# Designing a nanobody against a helix-turn-helix transcriptional regulator

The target was a helix-turn-helix transcriptional regulator from Clostridiaceae.

Target sequence: MQTDNKKIIGANIKKARKSKSMTQLEVAEKINISRNYLSDLENGRYAPSSEKLLLLAKCLELDVNKILKQIEM

Starting nanobody, numbered sequentially along the chain: QVQLVESGGGSVQAGGSLRLSCAASGNINSDFRAGWFRQGPGKEREGVASIIVLFGYTYYTDSVKGRFTISQDNAKNTIYLQMNSLKPEDTAMYFCAGPNNFLVSLRNPEGYAYWGRGTQVTVSS

Folding the sequences together gives this model.
Amino acid sequence: MQTDNKKIIGANIKKARKSKSMTQLEVAEKINISRNYLSDLENGRYAPSSEKLLLLAKCLELDVNKILKQIEM
Amino acid sequence: QVQLVESGGGSVQAGGSLRLSCAASGNINSDFRAGWFRQGPGKEREGVASIIVLFGYTYYTDSVKGRFTISQDNAKNTIYLQMNSLKPEDTAMYFCAGPNNFLVSLRNPEGYAYWGRGTQVTVSS
């Protein structure tokens, strides 16, 4: 991928989680993934699937459209 | 593997309208990113518009914003580009394209795996 889109997505997830004062474990349990996998997503090591991105958006109130527009820029 | 075939190109006077169609040979899911690209004479290929139905997401480059509309009809397995208020600078070969990953941006055409052969749009003044 041109520009590290995984890091853009990860930064938005981490920022949203911290703004809600939630731990990685709390978020991971809510969407049924491991805490280690969530850490990998937040650090941009992996990109989430569309299904996981929807679950994260519901849990953390992410603005997915804004994130996708950041990727276009 | 998805095959894409564009149609609907042609010649039109400035101010006119055209609708391009992109028929997909395989099923396109709601998380499929569809993009329209164009390449004008002597220019590099540029992204024009993109859609991801699952997220209610559309994007347009500034030069076409407000004039072009991208849409997708999953029942017909087809992506559309409605082009209104056409200008001579819109003259280009238009390509429908899709990446393997919904996160690949229009700024990175080398990340797009599926390409149509293109349809020519010519806008005369």

All the structures and binding effects we will look at were computed, not measured.

## 1. Y57D/L103K

We began with Y57D/L103K, and this candidate was predicted to bind far more loosely than the starting design, our template. In the binder's CDR2, Tyr57 had rested against target Asn65, Leu68 and Lys69 and hydrogen-bonded to Glu72. In CDR3, Leu103 had covered target Ile9. With both charged, no reliable pose emerged, perhaps because charges suit these partly nonpolar surfaces poorly.

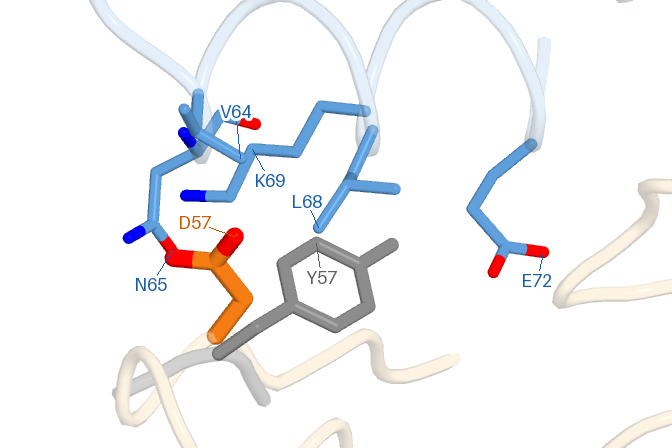
Y57D laid onto the earlier pose near target Asn65, Leu68, Lys69 and Glu72, with the old side chain gray, the new one orange and target residues blue. Only one of the repeated predictions is pictured each time, with dashes for its possible hydrogen bonds; the description keeps to bonds found in a majority of the models.

## 2. Y57H

Under Y57H, predicted affinity went down. The smaller ring kept only its contact with target Leu68. The binder shifted, and its Arg33 lost a salt bridge to target Glu72, so tyrosine's reach probably helped seat it.

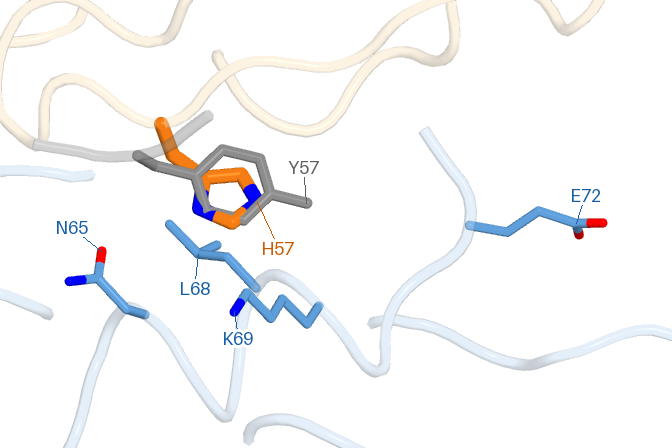
Y57H beside target Asn65, Leu68, Lys69 and Glu72.

## 3. D31N/Y57E

Computed binding for D31N/Y57E seemed weaker than for the template. In CDR1, Asn31 preserved the aspartate's hydrogen bond to target Ser50. Binder Glu57 bonded to target Asn65 but gave up the ring's packing, and the shifted pose drew binder Phe55 away from target Leu53 and Leu54. Losing the ring was a plausible cause, though two residues had changed.

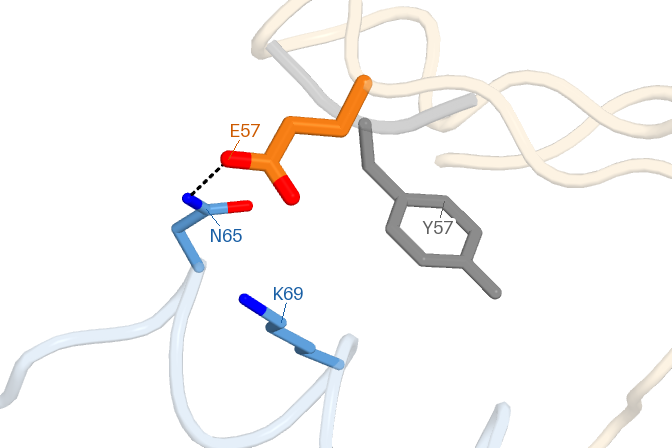
Y57E near target Asn65 and Lys69, with the old binder laid onto the new pose.

## 4. L54I/P99V

Next came L54I/P99V, which tightened the predicted grip. In CDR2, the binder's Leu54 had only grazed target Ser50 and Leu54, whereas isoleucine settled against both. Binder Ser30 also gained hydrogen bonds to target Ser50 and Glu51. Position 99 in CDR3 made no lasting contact either way, but an effect on loop shape could not be excluded. This candidate became the template.

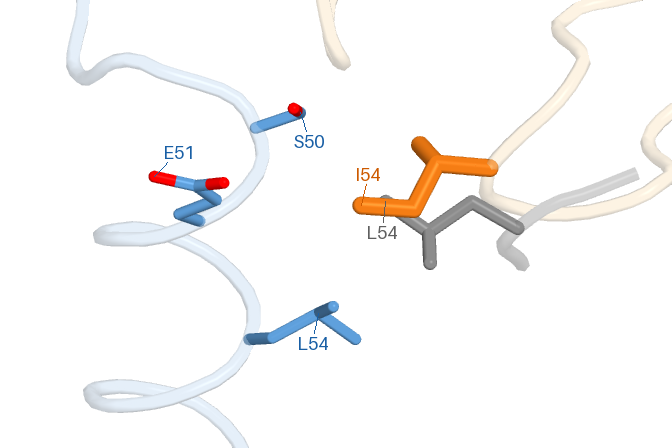
L54I beside target Ser50, Glu51 and Leu54.

## 5. Y59F

For Y59F, no real effect on affinity was expected. In CDR2, Tyr59 had leaned on target Glu72, and phenylalanine added Leu68 and Lys69, while some contacts elsewhere disappeared. The hydroxyl seemed dispensable, and the template stayed.

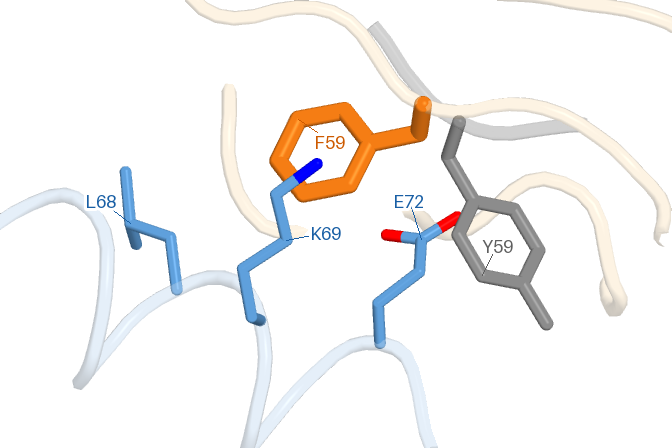
Y59F beside target Leu68, Lys69 and Glu72.

## 6. I52R/Y57F

I52R/Y57F was predicted to make a poorer binder than the template. In CDR2, Arg52 kept isoleucine's contact with target Leu68 and added a salt bridge to Glu72, while Phe57 added target Val64 to the tyrosine's contacts. Those gains did not explain the result, although binder Phe55 did lose touch with target Leu53.

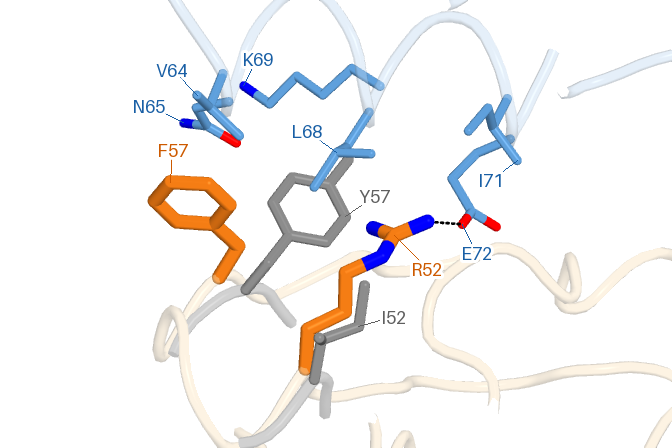
I52R/Y57F near target Val64, Asn65, Leu68 and Glu72.

## 7. F55R

We then evaluated F55R, and the modelled binder was much looser than the template. In CDR2, Phe55 had spanned target Ser50, Leu53, Leu54, Val64 and Leu68, a largely hydrophobic patch on the helices. Arginine retained only Leu54, and the pose moved. We could infer that this patch favored a nonpolar ring over a charge that needs water.

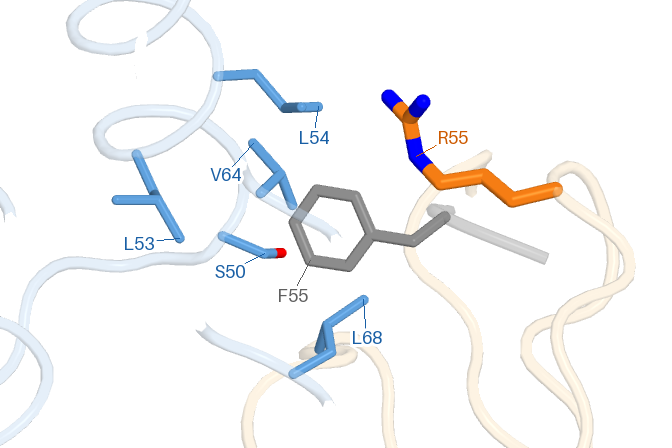
F55R near target Ser50, Leu53, Leu54, Val64 and Leu68.

## 8. F102Y

With F102Y, computed affinity rose. This CDR3 ring still lay against target Ser49, Ser50, Leu53 and Leu68, and its new hydroxyl reached the backbone of Pro48, in a target loop. Adding a hydrogen bond without sacrificing the ring's packing probably explained the gain. This became the template.

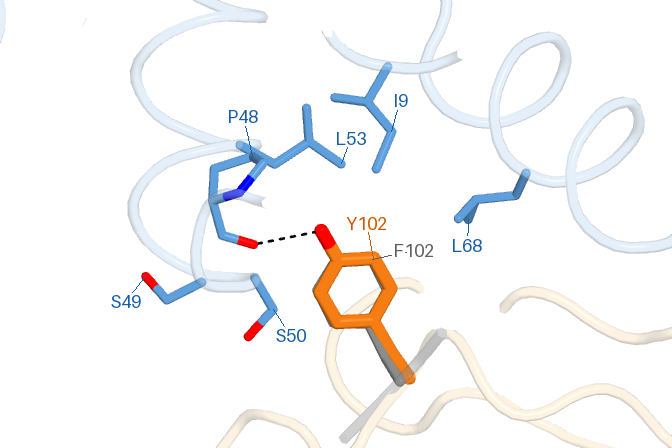
F102Y beside target Pro48, Ser49, Ser50, Leu53 and Leu68.

## 9. Y59W/L103F

Predicted binding strength for Y59W/L103F looked lower than the template's. Binder Trp59 touched target Glu72, just as tyrosine had. Binder Phe103 kept the leucine's contacts with target Asn5 and Ile9 but traded Ile71 for Lys6 and Ala47. Extra bulk bought nothing here, though the contacts did not reveal which replacement was responsible.

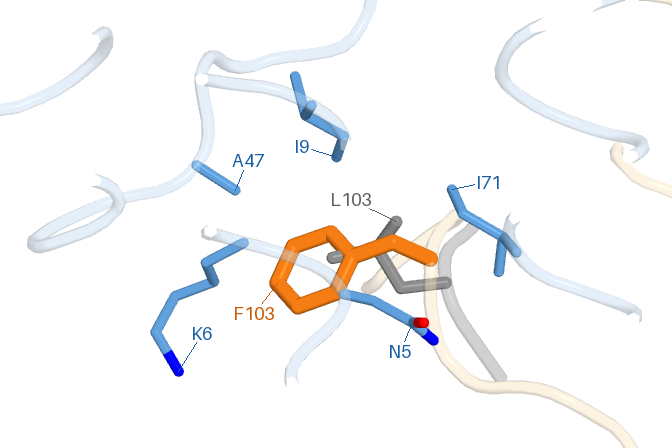
L103F near target Asn5, Lys6, Ile9, Ala47 and Ile71.

## 10. Y59N/S105R

The binder was altered by Y59N/S105R, and its modelled hold tightened. Binder Asn59 made a hydrogen bond to target Glu72 that tyrosine had lacked. In CDR3, Arg105 kept serine's contact with Glu72 and reached the backbone of target Met73. Polar partners, including a positive charge, plausibly suited this acidic end of the target. Both replacements entered the template.

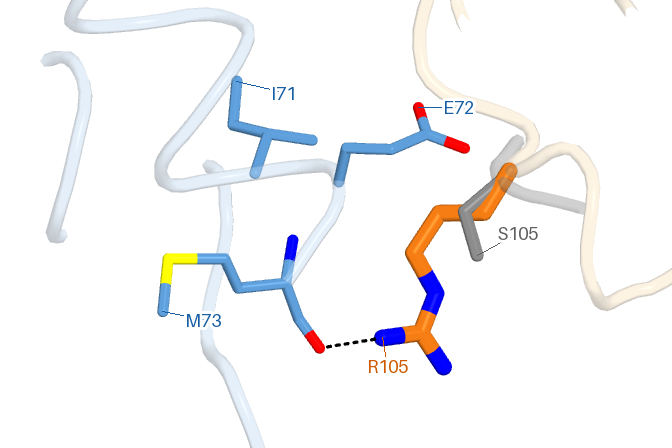
S105R beside target Ile71, Glu72 and Met73.

## 11. I54H

The expected effect of I54H on affinity was detrimental. Histidine kept isoleucine's contacts with target Ser50, Glu51 and Leu54 and even hydrogen-bonded to Ser50, while binder Tyr57 lost target Asn65. Perhaps a polar ring fitted beside the target's leucine less well than an aliphatic side chain.

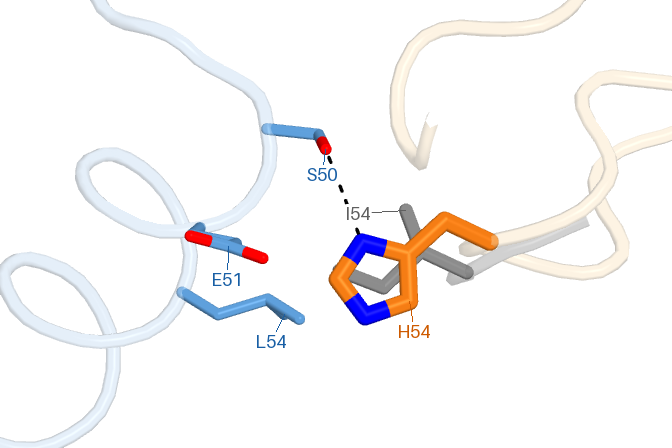
I54H beside target Ser50, Glu51 and Leu54.

## 12. G56D/N59Y

G56D/N59Y was likely on par with the template in predicted binding. Position 56 in CDR2 made no persistent contact as either residue, and restoring binder Tyr59 removed the hydrogen bond to target Glu72. That hinted that Arg105 mattered more than Asn59, unless Asp56 was compensating. We kept the template.

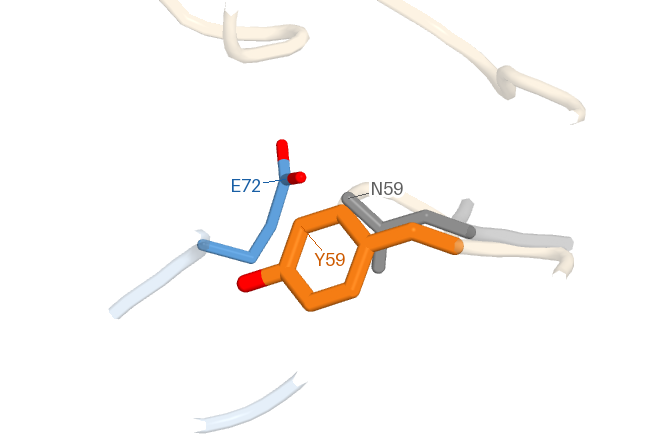
N59Y beside target Glu72.

## 13. I54H/Y102V

The next candidate, I54H/Y102V, was predicted to bind far more weakly than the template. No dependable pose remained from which to read contacts. His54 alone had done less damage, so valine apparently added to it, being too short to replace the tyrosine's packing and unable to offer its hydroxyl.

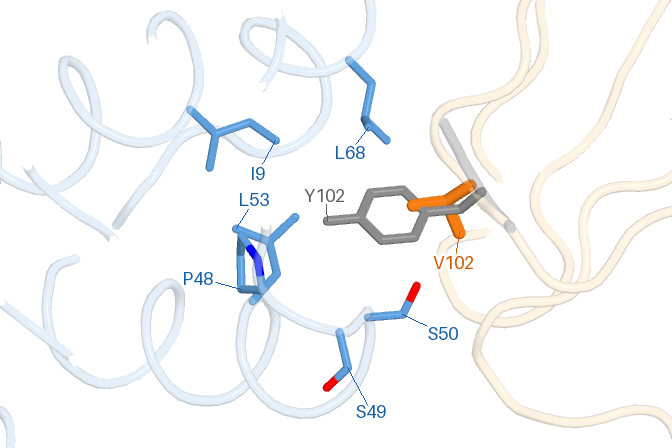
Y102V near target Pro48, Ser49, Ser50, Leu53 and Leu68.

## 14. D31I/I54Y

Under D31I/I54Y, predicted affinity fell sharply. Binder Ile31 lost the aspartate's hydrogen bonds to target Ser50, and binder Tyr54 retained only target Leu54. The neighboring binder Ser30 lost its bonds to target Ser50 and Glu51 as well. Either a greasy residue or a bulky ring could have upset this polar network.

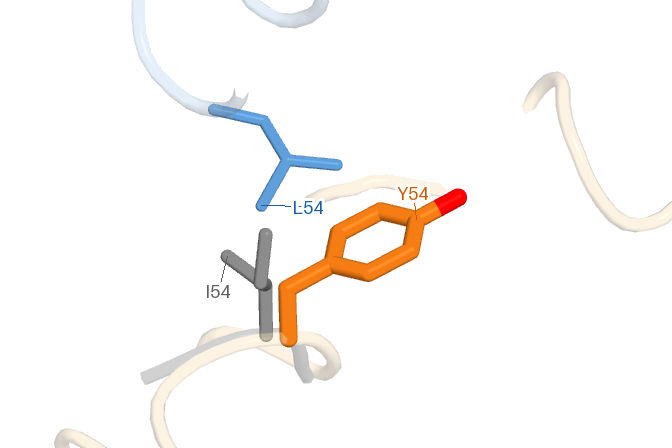
I54Y near target Leu54, with the old binder laid onto the new pose.

## 15. N59H/Y102S

Modelled binding for N59H/Y102S appeared weaker than for the template. Binder His59 touched target Glu72 without asparagine's hydrogen bond. Binder Ser102 bonded to target Ser50 but surrendered the ring's packing and its link to Pro48. Since position 59 had tolerated other rings, serine was the likelier cause.

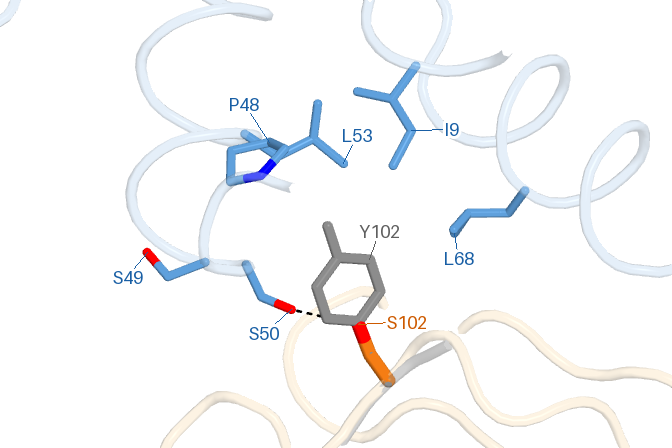
Y102S near target Pro48, Ser49, Ser50, Leu53 and Leu68.

## 16. D31A/I54P

We changed the binder by D31A/I54P, and its predicted grip loosened greatly. Binder Ala31 touched target Ser50 without the aspartate's hydrogen bonds, and binder Pro54 made no stable contact. Next door, Phe55 lost target Ser50 and Leu68. Proline may have distorted CDR2, but we could not separate the two replacements.

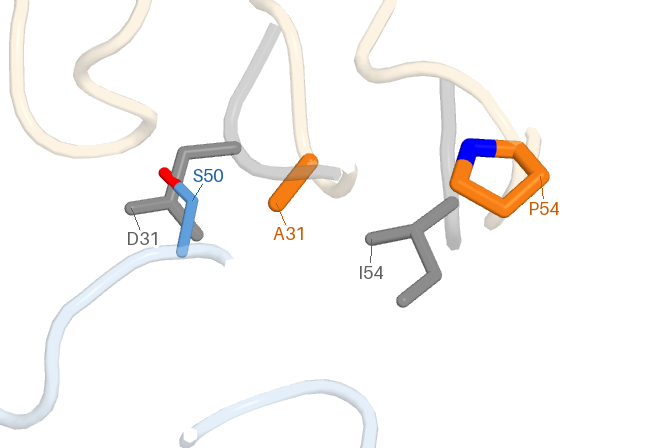
D31A/I54P near target Ser50, with the old binder laid onto the new pose.

## 17. N59R/L106R

The computed effect of N59R/L106R on affinity was strongly detrimental. Binder Arg59 touched target Glu72 but lost asparagine's hydrogen bond and formed no salt bridge. In CDR3, Leu106 had bonded to Glu72 through its backbone, whereas Arg106 hardly reached it, and binder Arg105 lost that contact too. Crowding positive charges may have unsettled the loop.

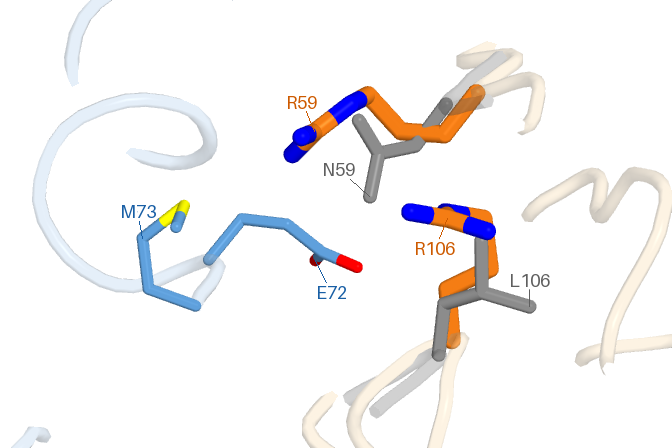
N59R/L106R near target Glu72 and Met73.

## What this target wants from a binder

The best design was candidate 10, carrying L54I/Y59N/P99V/F102Y/S105R. It had a confidently modelled interface and was predicted to bind far better than the start.

Final sequence: QVQLVESGGGSVQAGGSLRLSCAASGNINSDFRAGWFRQGPGKEREGVASIIVIFGYTNYTDSVKGRFTISQDNAKNTIYLQMNSLKPEDTAMYFCAGVNNYLVRLRNPEGYAYWGRGTQVTVSS

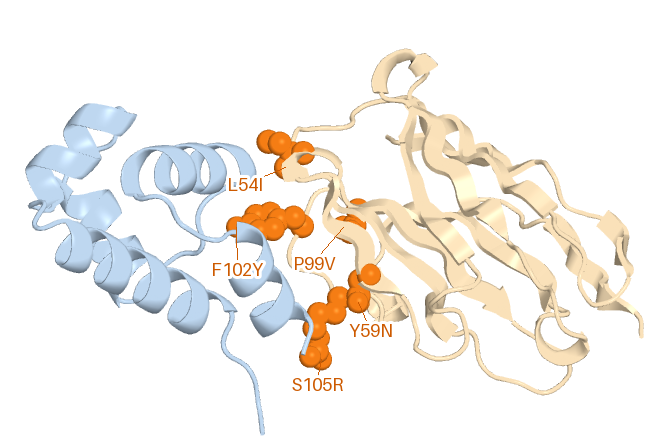
The final complex, with the target pale blue, the binder pale orange and the side chains that differ from the start as orange spheres.

The predictions favored an aromatic core. Binder Phe55 covered target Leu53, Leu54, Val64 and Leu68, Tyr57 lay along Asn65 and Leu68, and Tyr102 combined packing with a hydrogen bond to the target's Pro48 backbone. Aliphatic side chains at binder positions 52, 54 and 103 surrounded that core.

At the edges they favored polar partners: binder Ser30 and Asp31 for target Ser50 and Glu51, and binder Arg33, Arg105 and the Leu106 backbone for target Glu72 and Met73. Binder position 59 was more forgiving, accepting asparagine, tyrosine or phenylalanine.

They argued against charging or shrinking the core rings, putting rings at binder position 54, stripping the polar group from position 31 and piling further arginines around target Glu72, although several of these warnings rested on paired replacements. New hydrogen bonds did not guarantee better predicted binding, and the clearest gain from one came with the ring's packing left intact.